# Reading the interface of a minibinder for Riesia ribonuclease P protein

The starting design is a 94-residue, mostly helical minibinder that lies across a sheet and a neighboring helix of its target, the ribonuclease P protein component from Riesia. All structures and outcomes here are computed predictions, untested by experiment.

Target: MKFSKKFRLSKKKFFDRAFKNPKKVSYNGIVIFAKENFLQYPRIGLIISKKNIKHSSERNRIKRLIRECFRLNLFFLKKMDFIVLVKRNLKNLENRRINKTLNKLWTQYYHSPQKL

Starting binder: MEDEEKIRELLLRMLKILQKYFDVDLDGLEGKPPEDLLSILVAFFEVDPDPGNFFERMKKELEEFDDLSPEDKKEFKELLKEFKEVFEKMEKEQ

Here is the predicted structure of the unmutated complex.
Amino acid sequence: MKFSKKFRLSKKKFFDRAFKNPKKVSYNGIVIFAKENFLQYPRIGLIISKKNIKHSSERNRIKRLIRECFRLNLFFLKKMDFIVLVKRNLKNLENRRINKTLNKLWTQYYHSPQKL
Amino acid sequence: MEDEEKIRELLLRMLKILQKYFDVDLDGLEGKPPEDLLSILVAFFEVDPDPGNFFERMKKELEEFDDLSPEDKKEFKELLKEFKEVFEKMEKEQ
């Protein structure tokens, strides 16, 4: 059982893998957590508080807005796994304001600008 | 190996408690490795990724997390304690 220490899970290696190059950005009650992935494309997961957004119709509206904004930014985004956390009640916000918040957050995960 | 699978099971049980209170739209939790499950858990509580104080930060955030019922908080605390114990066992085996 002692082939090499590199084949065993260690406390340090576990946390290093879980938090390798982690980023967190937040604005107006929306948080986008990111970590590196091994894929050639970004992925998205959504977490929406049922306490803060009690009606499923409103949660579905917000999910649609987030997915559409992600899709529109997809080409520019770093190849990471994203988790979008909605921490506040957004039921009274117009779609335009939510989209503005999301775009401000997504720009922080863009690829570096290309220079000619 | 067995410790890694135990940690994955504990993390998955904690996340399943949270799914009672959150609308979670993530692809296949049960197939994810433990480091990915931990990343999801960290996102829920917005804790800093610092292994030196991770468990104390999680306990503090859980106490302030008023979404969970008292019964679910108790179960979550027990799972977190068990996770810490398994994790500390891994350190001694080095």

The binder's short strand pairs with the target backbone at L46 and I48, placing acidic side chains beside target R59, K63 and R67. Binder helix 2 covers target F33, I47 and I83 on the sheet and, with helices 3 and 4, surrounds target F14, F15 and F19.

Each mutant carries two binder edits and is compared with the reference, meaning the best design so far. Edits carry forward only when a mutant becomes the reference.

## 1. K20F and F22L

K20 in helix 1 grazes target K50, while F22 in the strand rests on target I47 and S49. The predicted effect is strongly negative, and the binder can no longer be placed reliably. Losing the ring may loosen the strand, though K20F could also contribute.

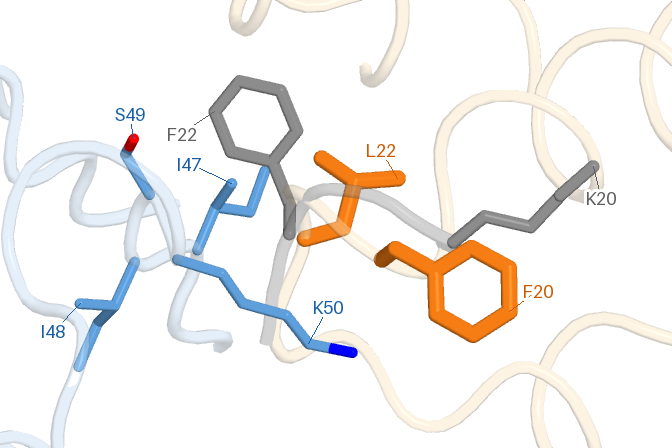
F22L and K20F overlaid on the reference pose near target I47, S49 and K50, with old side chains gray, new ones orange and target residues blue. Each close-up shows one of several predicted models, with close polar atoms joined by dashes; the description keeps to bonds found in a majority of the models.

## 2. A43D and F87Y

A43 in helix 2 touches target F33 and I83, and F87 in helix 4 meets target K11, F14 and F15. The calculation strongly disfavors the pair and finds no convincing pose. Burying a carboxylate against hydrophobic residues is a likely cause, but the tyrosine is not tested separately.

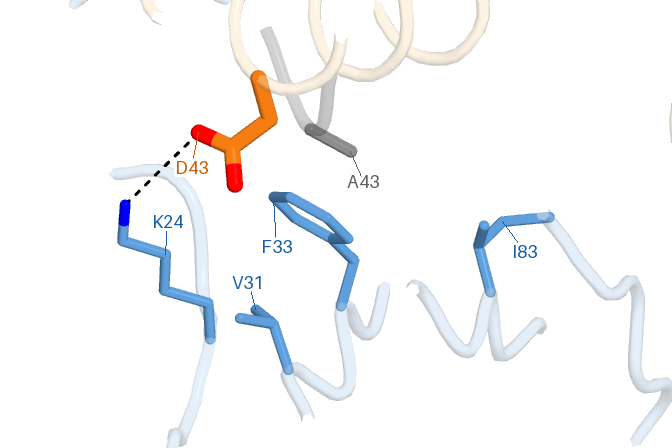
A43D beside target V31, F33 and I83.

## 3. F44E and E46S

F44 in helix 2 lies on target I47. Loop residue E46 touches target L85 and forms a salt bridge with target K87. This mutant is predicted to be severely damaging, leaving the binding mode uncertain. It plausibly suffers both from charge on a greasy surface and from a missing ion pair.

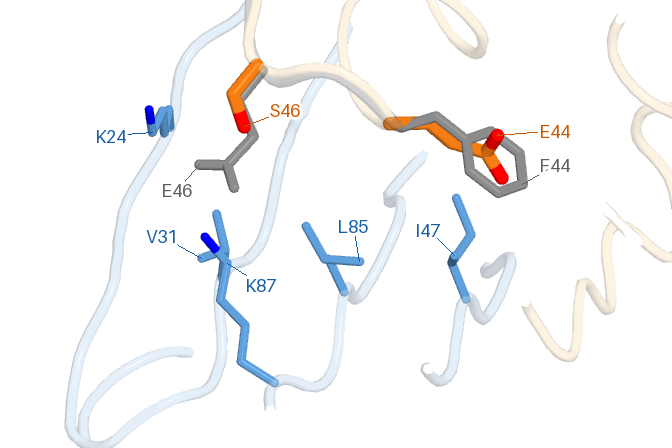
F44E and E46S near target I47, L85 and K87.

## 4. Y21F and P49G

Y21 in helix 1 makes a backbone hydrogen bond with target K50, and loop residue P49 touches target F19. The predicted effect is large and negative, with no dependable pose. Phenylalanine can make the same backbone bond, so a floppier loop or some other role of the hydroxyl may be responsible.

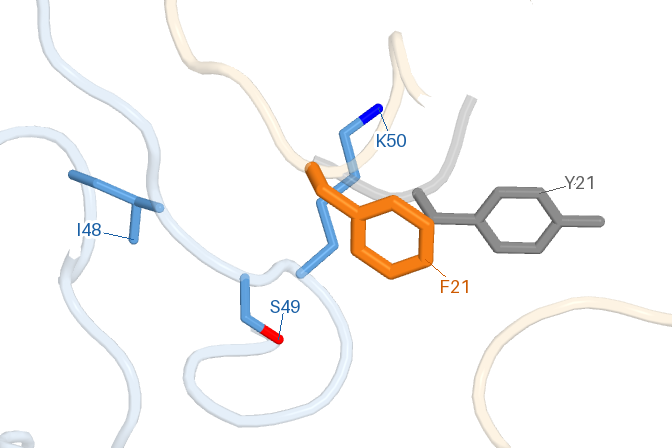
Y21F overlaid on the reference pose beside target I48, S49 and K50.

## 5. K20Q and D25N

K20 only brushes target K50, whereas strand residue D25 pairs with the backbone of target L46 and forms a salt bridge with target R67. The edits are heavily disfavored by the calculation. No reliable complex emerges; the lost negative charge is a reasonable suspect, although both mutants that replace K20 fare this badly.

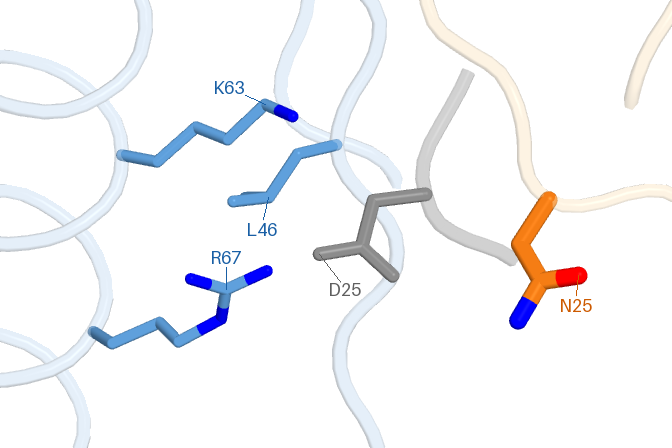
D25N overlaid on the reference pose near target L46, K63 and R67.

## 6. A43M and E93R

A43 sits against target F33 and I83, while E93, near the binder's end, scarcely reaches target R8. The pair is predicted to be tolerated, and the reference stays. M43 keeps both partners, R93 makes no lasting contact, and binder I7 leaves target F14. Position 43 apparently has room for a longer nonpolar side chain.

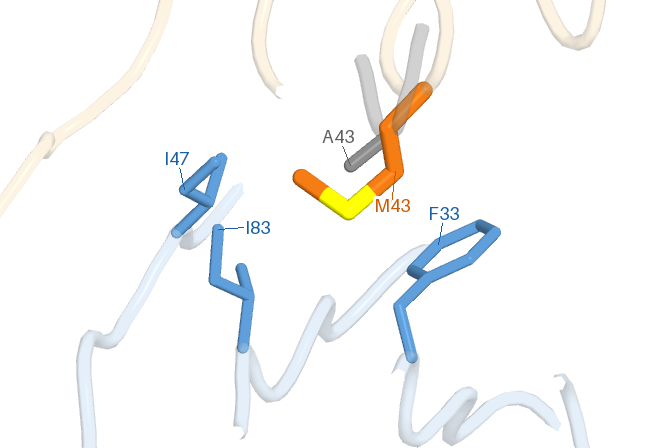
A43M with target F33, I47 and I83.

## 7. D25I and P49Y

D25 bonds to target L46 and R67, and P49 rests on target F19. Here the predicted effect is negative. I25 keeps the backbone bond and touches target L46 and K63, but loses the salt bridge. Y49 reaches target F15 and F19, while binder L26 and P51 lose their contacts. The added packing seems not to repay these losses.

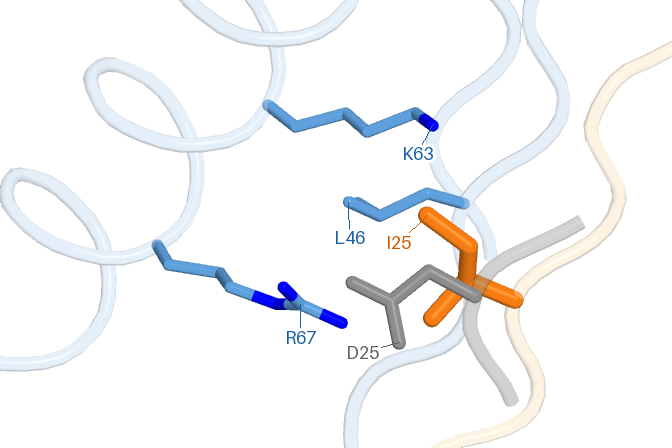
D25I among target L46, K63 and R67.

## 8. D23E and V42M

Strand residue D23 pairs with the backbone of target I48 and forms salt bridges with target R59 and K63. V42 in helix 2 touches target F19 and F33. The predicted effect is neutral. E23 preserves those interactions, probably because the charge is conserved, while M42 retains only target F19.

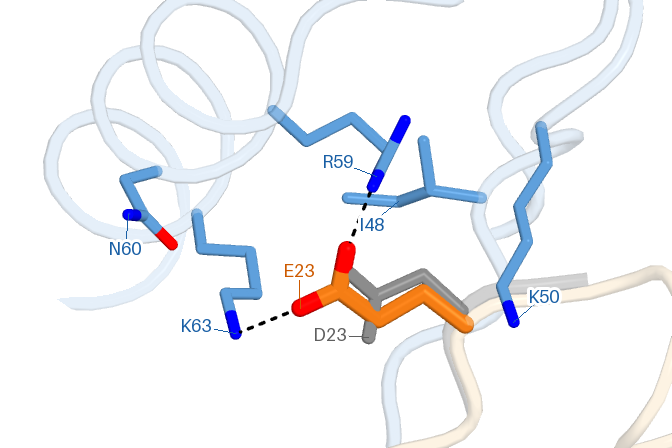
D23E beside target I48, R59 and K63.

## 9. Y21T and E35D

Y21 bonds to the backbone of target K50, and E35 in helix 2 lies along target F14, R17 and A18. The calculation disfavors this mutant. T21 keeps its bond. D35 gains salt bridges to target R17 and K35 but leaves target F14, and binder E4 leaves target L9. Lost packing, or threonine's poor fit in helices, may outweigh the new ion pairs.

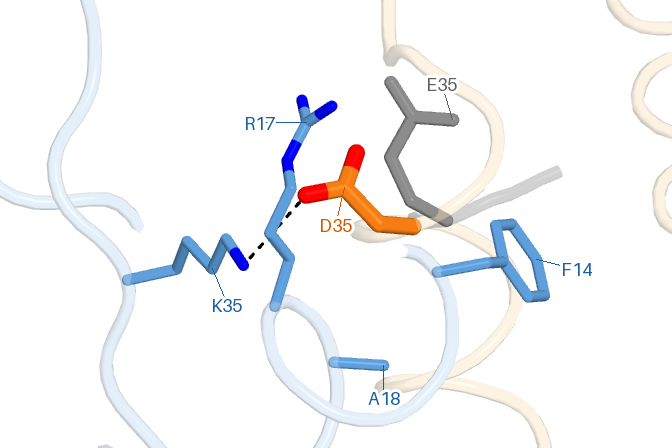
E35D with target F14, R17, A18 and K35.

## 10. Y21F and L26A

Y21 holds the backbone of target K50, and L26, just past the strand, covers target G45. The combination is predicted to be damaging. F21 keeps its bond, but A26 loses contact, binder D25 unpairs from target L46, and binder D23 and L38 lose some packing. Bulk at position 26 may help seat the strand.

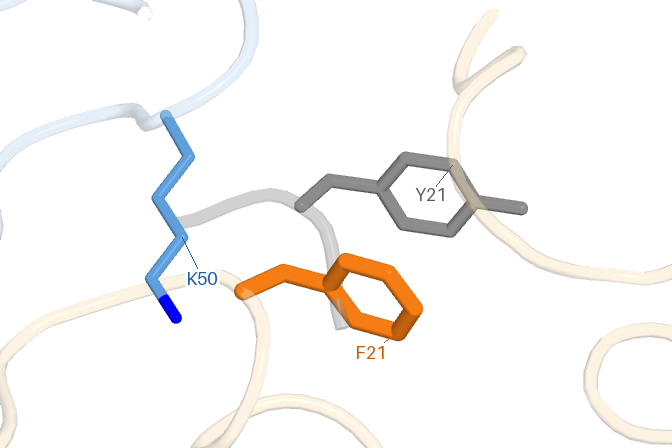
Y21F next to target K50.

## 11. D23I and A43V

D23 pairs its charge with target R59 and K63, while A43 faces target F33 and I83. The predicted effect is negative. I23 keeps the backbone bond to target I48 but forfeits both salt bridges. V43 holds its partners, though binder I7, L38 and I40 lose contacts. Since glutamate is tolerated at 23, the missing charge is the likelier explanation.

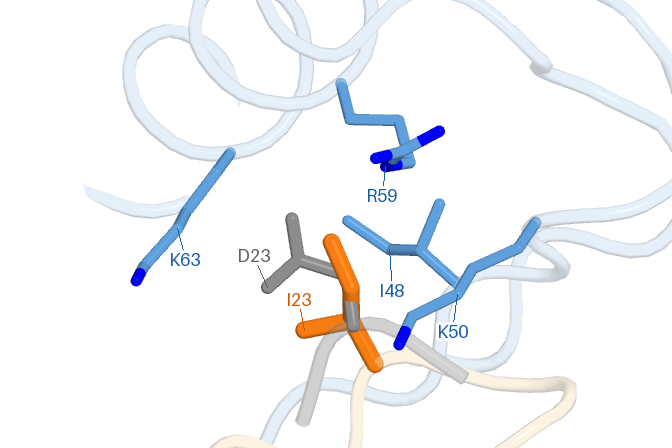
D23I near target I48, R59 and K63.

## 12. P49F and E93P

P49 contacts target F19, and E93 skims target R8. This pair is predicted to be advantageous and becomes the reference. F49 lies against target F19, P93 has no stable partner, and binder F22 gains target I48. Aromatic packing may help, but the edits are not separated, and tyrosine at 49 did not rescue the mutant carrying D25I.

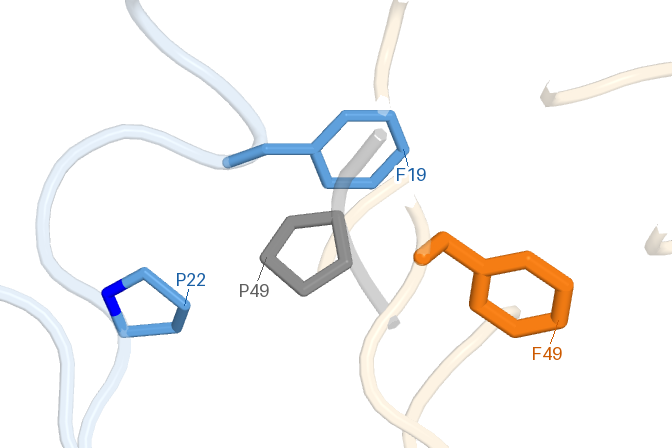
P49F with target F19 and P22.

## 13. L26I and S39F

L26 covers target G45, and S39 in helix 2 hydrogen-bonds to target K35 and the backbone of target A18. The calculation strongly favors this mutant, making it the new reference. I26 stays on target G45, while F39 reaches target F19, F33, A34, K35, D81 and I83. The strand also gains contacts with target K63 and R67, though binder F22 leaves target I48. The ring may fill a hollow between the target's helix and sheet, and isoleucine may steady the strand; either could drive the gain.

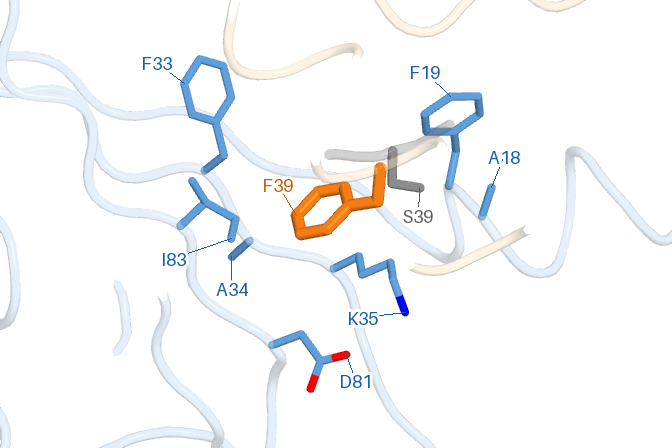
S39F among target F19, F33, K35 and I83.

## 14. A43I and P51M

A43 touches target F33 and I83, and loop residue P51 touches target F15. The predicted effect is negligible. I43 adds target L85 and M51 adds target K11 and K12, while binder D25 and D36 lose some interactions. The gains and losses may simply cancel.

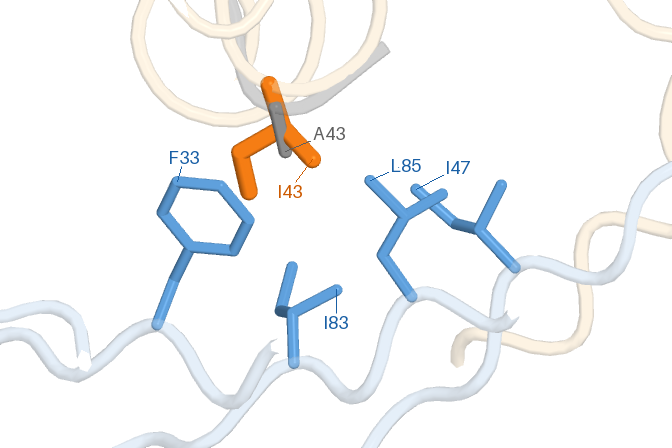
A43I against target F33, I83 and L85.

## 15. V42A and E46Q

V42 contacts target F19. E46 now lies on target F33, L85 and K87, with salt bridges to target K24 and K87. The edits are predicted to be tolerated. A42 and Q46 preserve the packing without the salt bridges, suggesting that those ion pairs contribute little.

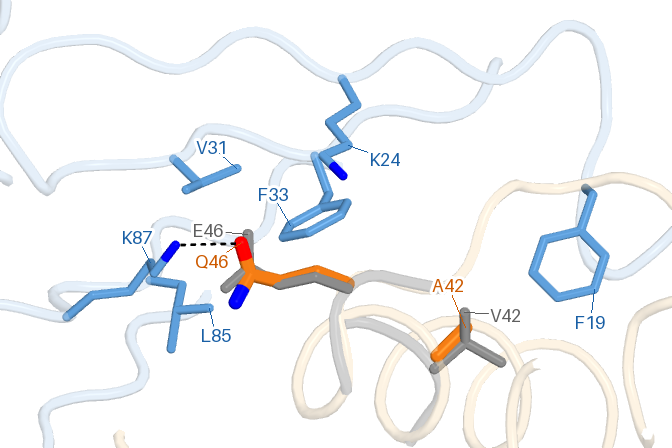
V42A and E46Q near target F19, K24, L85 and K87.

## 16. D36E and F39V

D36 in helix 2 forms salt bridges with target K35 and R43 but sits near the like-charged target D81. F39 spans the hollow around target F19, F33 and I83. The calculation shows no clear preference. E36 keeps only the bridge to target R43, and V39 touches only target A18. Relief of repulsion might offset the lost packing, or the ring matters less than its contacts suggest.

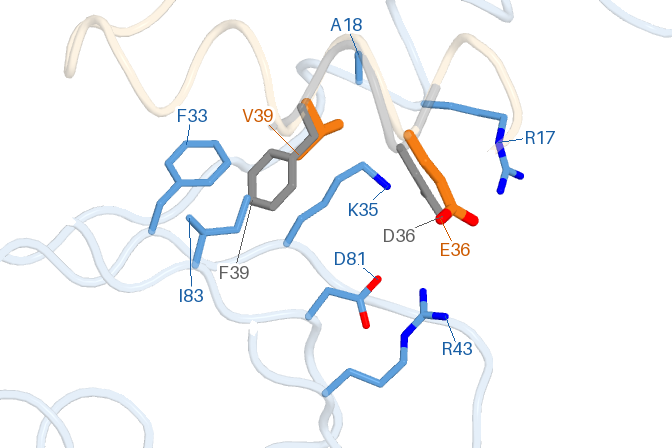
D36E and F39V with target A18, F33, K35, R43 and D81.

## 17. P51A and F87L

P51 rests on target F15, and F87 on target K11, F14 and F15. Trimming both is predicted to be tolerated. A51 loses steady contact and L87 retains only target F15, so this flank seems to have packing to spare.

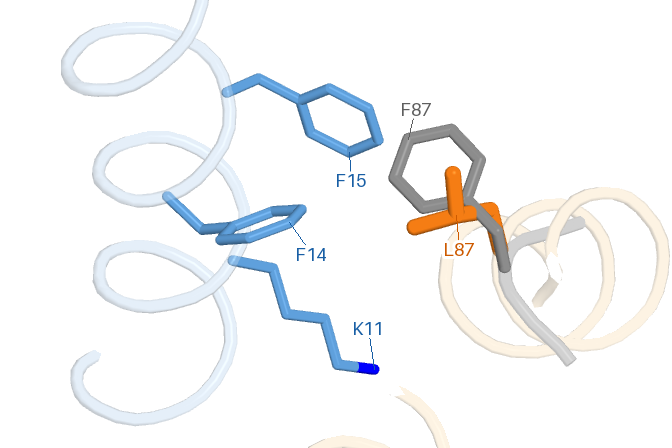
F87L beside target K11, F14 and F15.

## 18. P34A and F87A

P34 in helix 2 touches target F14, while F87 meets target K11, F14 and F15. The predicted effect is again neutral. The new alanines keep target F14 and F15, respectively. Binder I7 gains target F14, and binder P51 and F54 gain target F19, so neighbors may compensate for the missing ring.

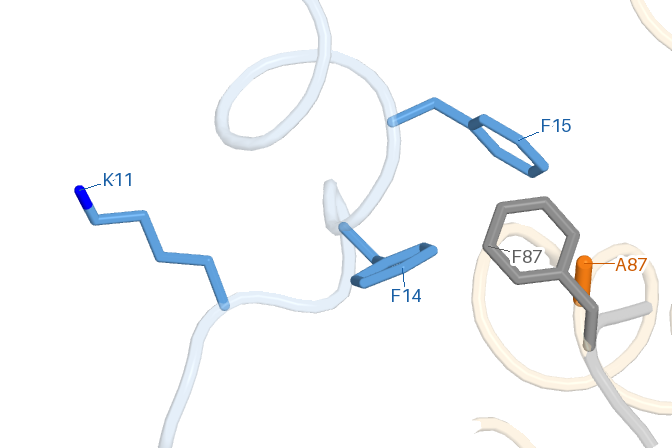
F87A facing target K11, F14 and F15.

## 19. E4D and E91F

E4 in helix 1 now only grazes target L9, as E91 in the tail does target L9, S10 and K11. The mutant is neither favored nor disfavored. D4 brushes target K11 and F91 brushes target K12, probably too lightly to matter.

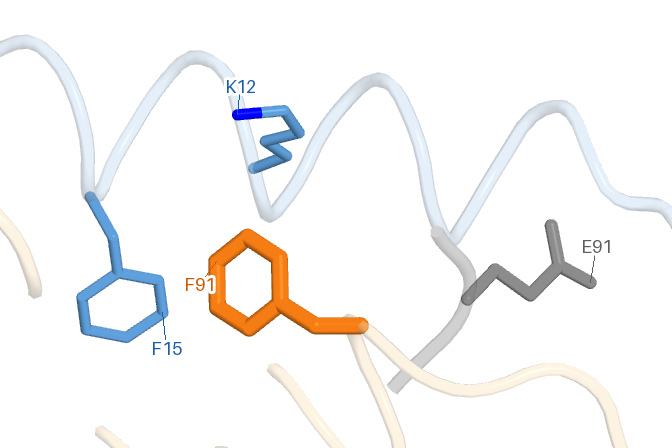
E91F near target K12 and F15, with the reference binder overlaid on the new pose.

## What this target wants from a binder

The best design is mutant 13, carrying L26I, S39F, P49F and E93P. It is strongly favored over the start, and its interface is predicted with confidence.

Final binder: MEDEEKIRELLLRMLKILQKYFDVDIDGLEGKPPEDLLFILVAFFEVDFDPGNFFERMKKELEEFDDLSPEDKKEFKELLKEFKEVFEKMEKPQ

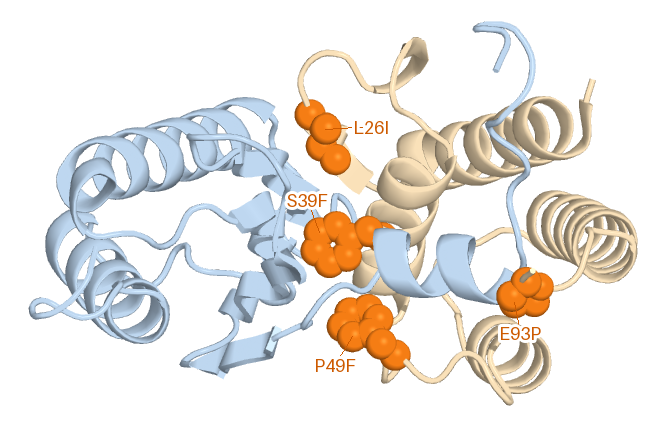
The final complex, with the target pale blue, the binder pale orange and side chains that differ from the start as orange spheres.

The predictions favor a binder strand paired with target L46 and I48, with acidic residues at binder positions 23 and 25 facing target R59, K63 and R67. They also favor keeping binder K20, Y21 and F22, plus a bulky aliphatic residue at 26.

Over the target's sheet and aromatic helix, the preferred binder surface is hydrophobic: L38 and F44, phenylalanine at 39 and 49, and alanine, methionine or isoleucine at 43. Valine at 39 is tolerated alongside D36E, and binder positions 42, 51 and 87 accept smaller side chains.

The calculation disfavors mutants that put acid at binder position 43 or 44, remove it from 23 or 25, shorten 26 or 35, or place glycine at 49. Because all edits come in pairs, these single-position preferences remain inferences.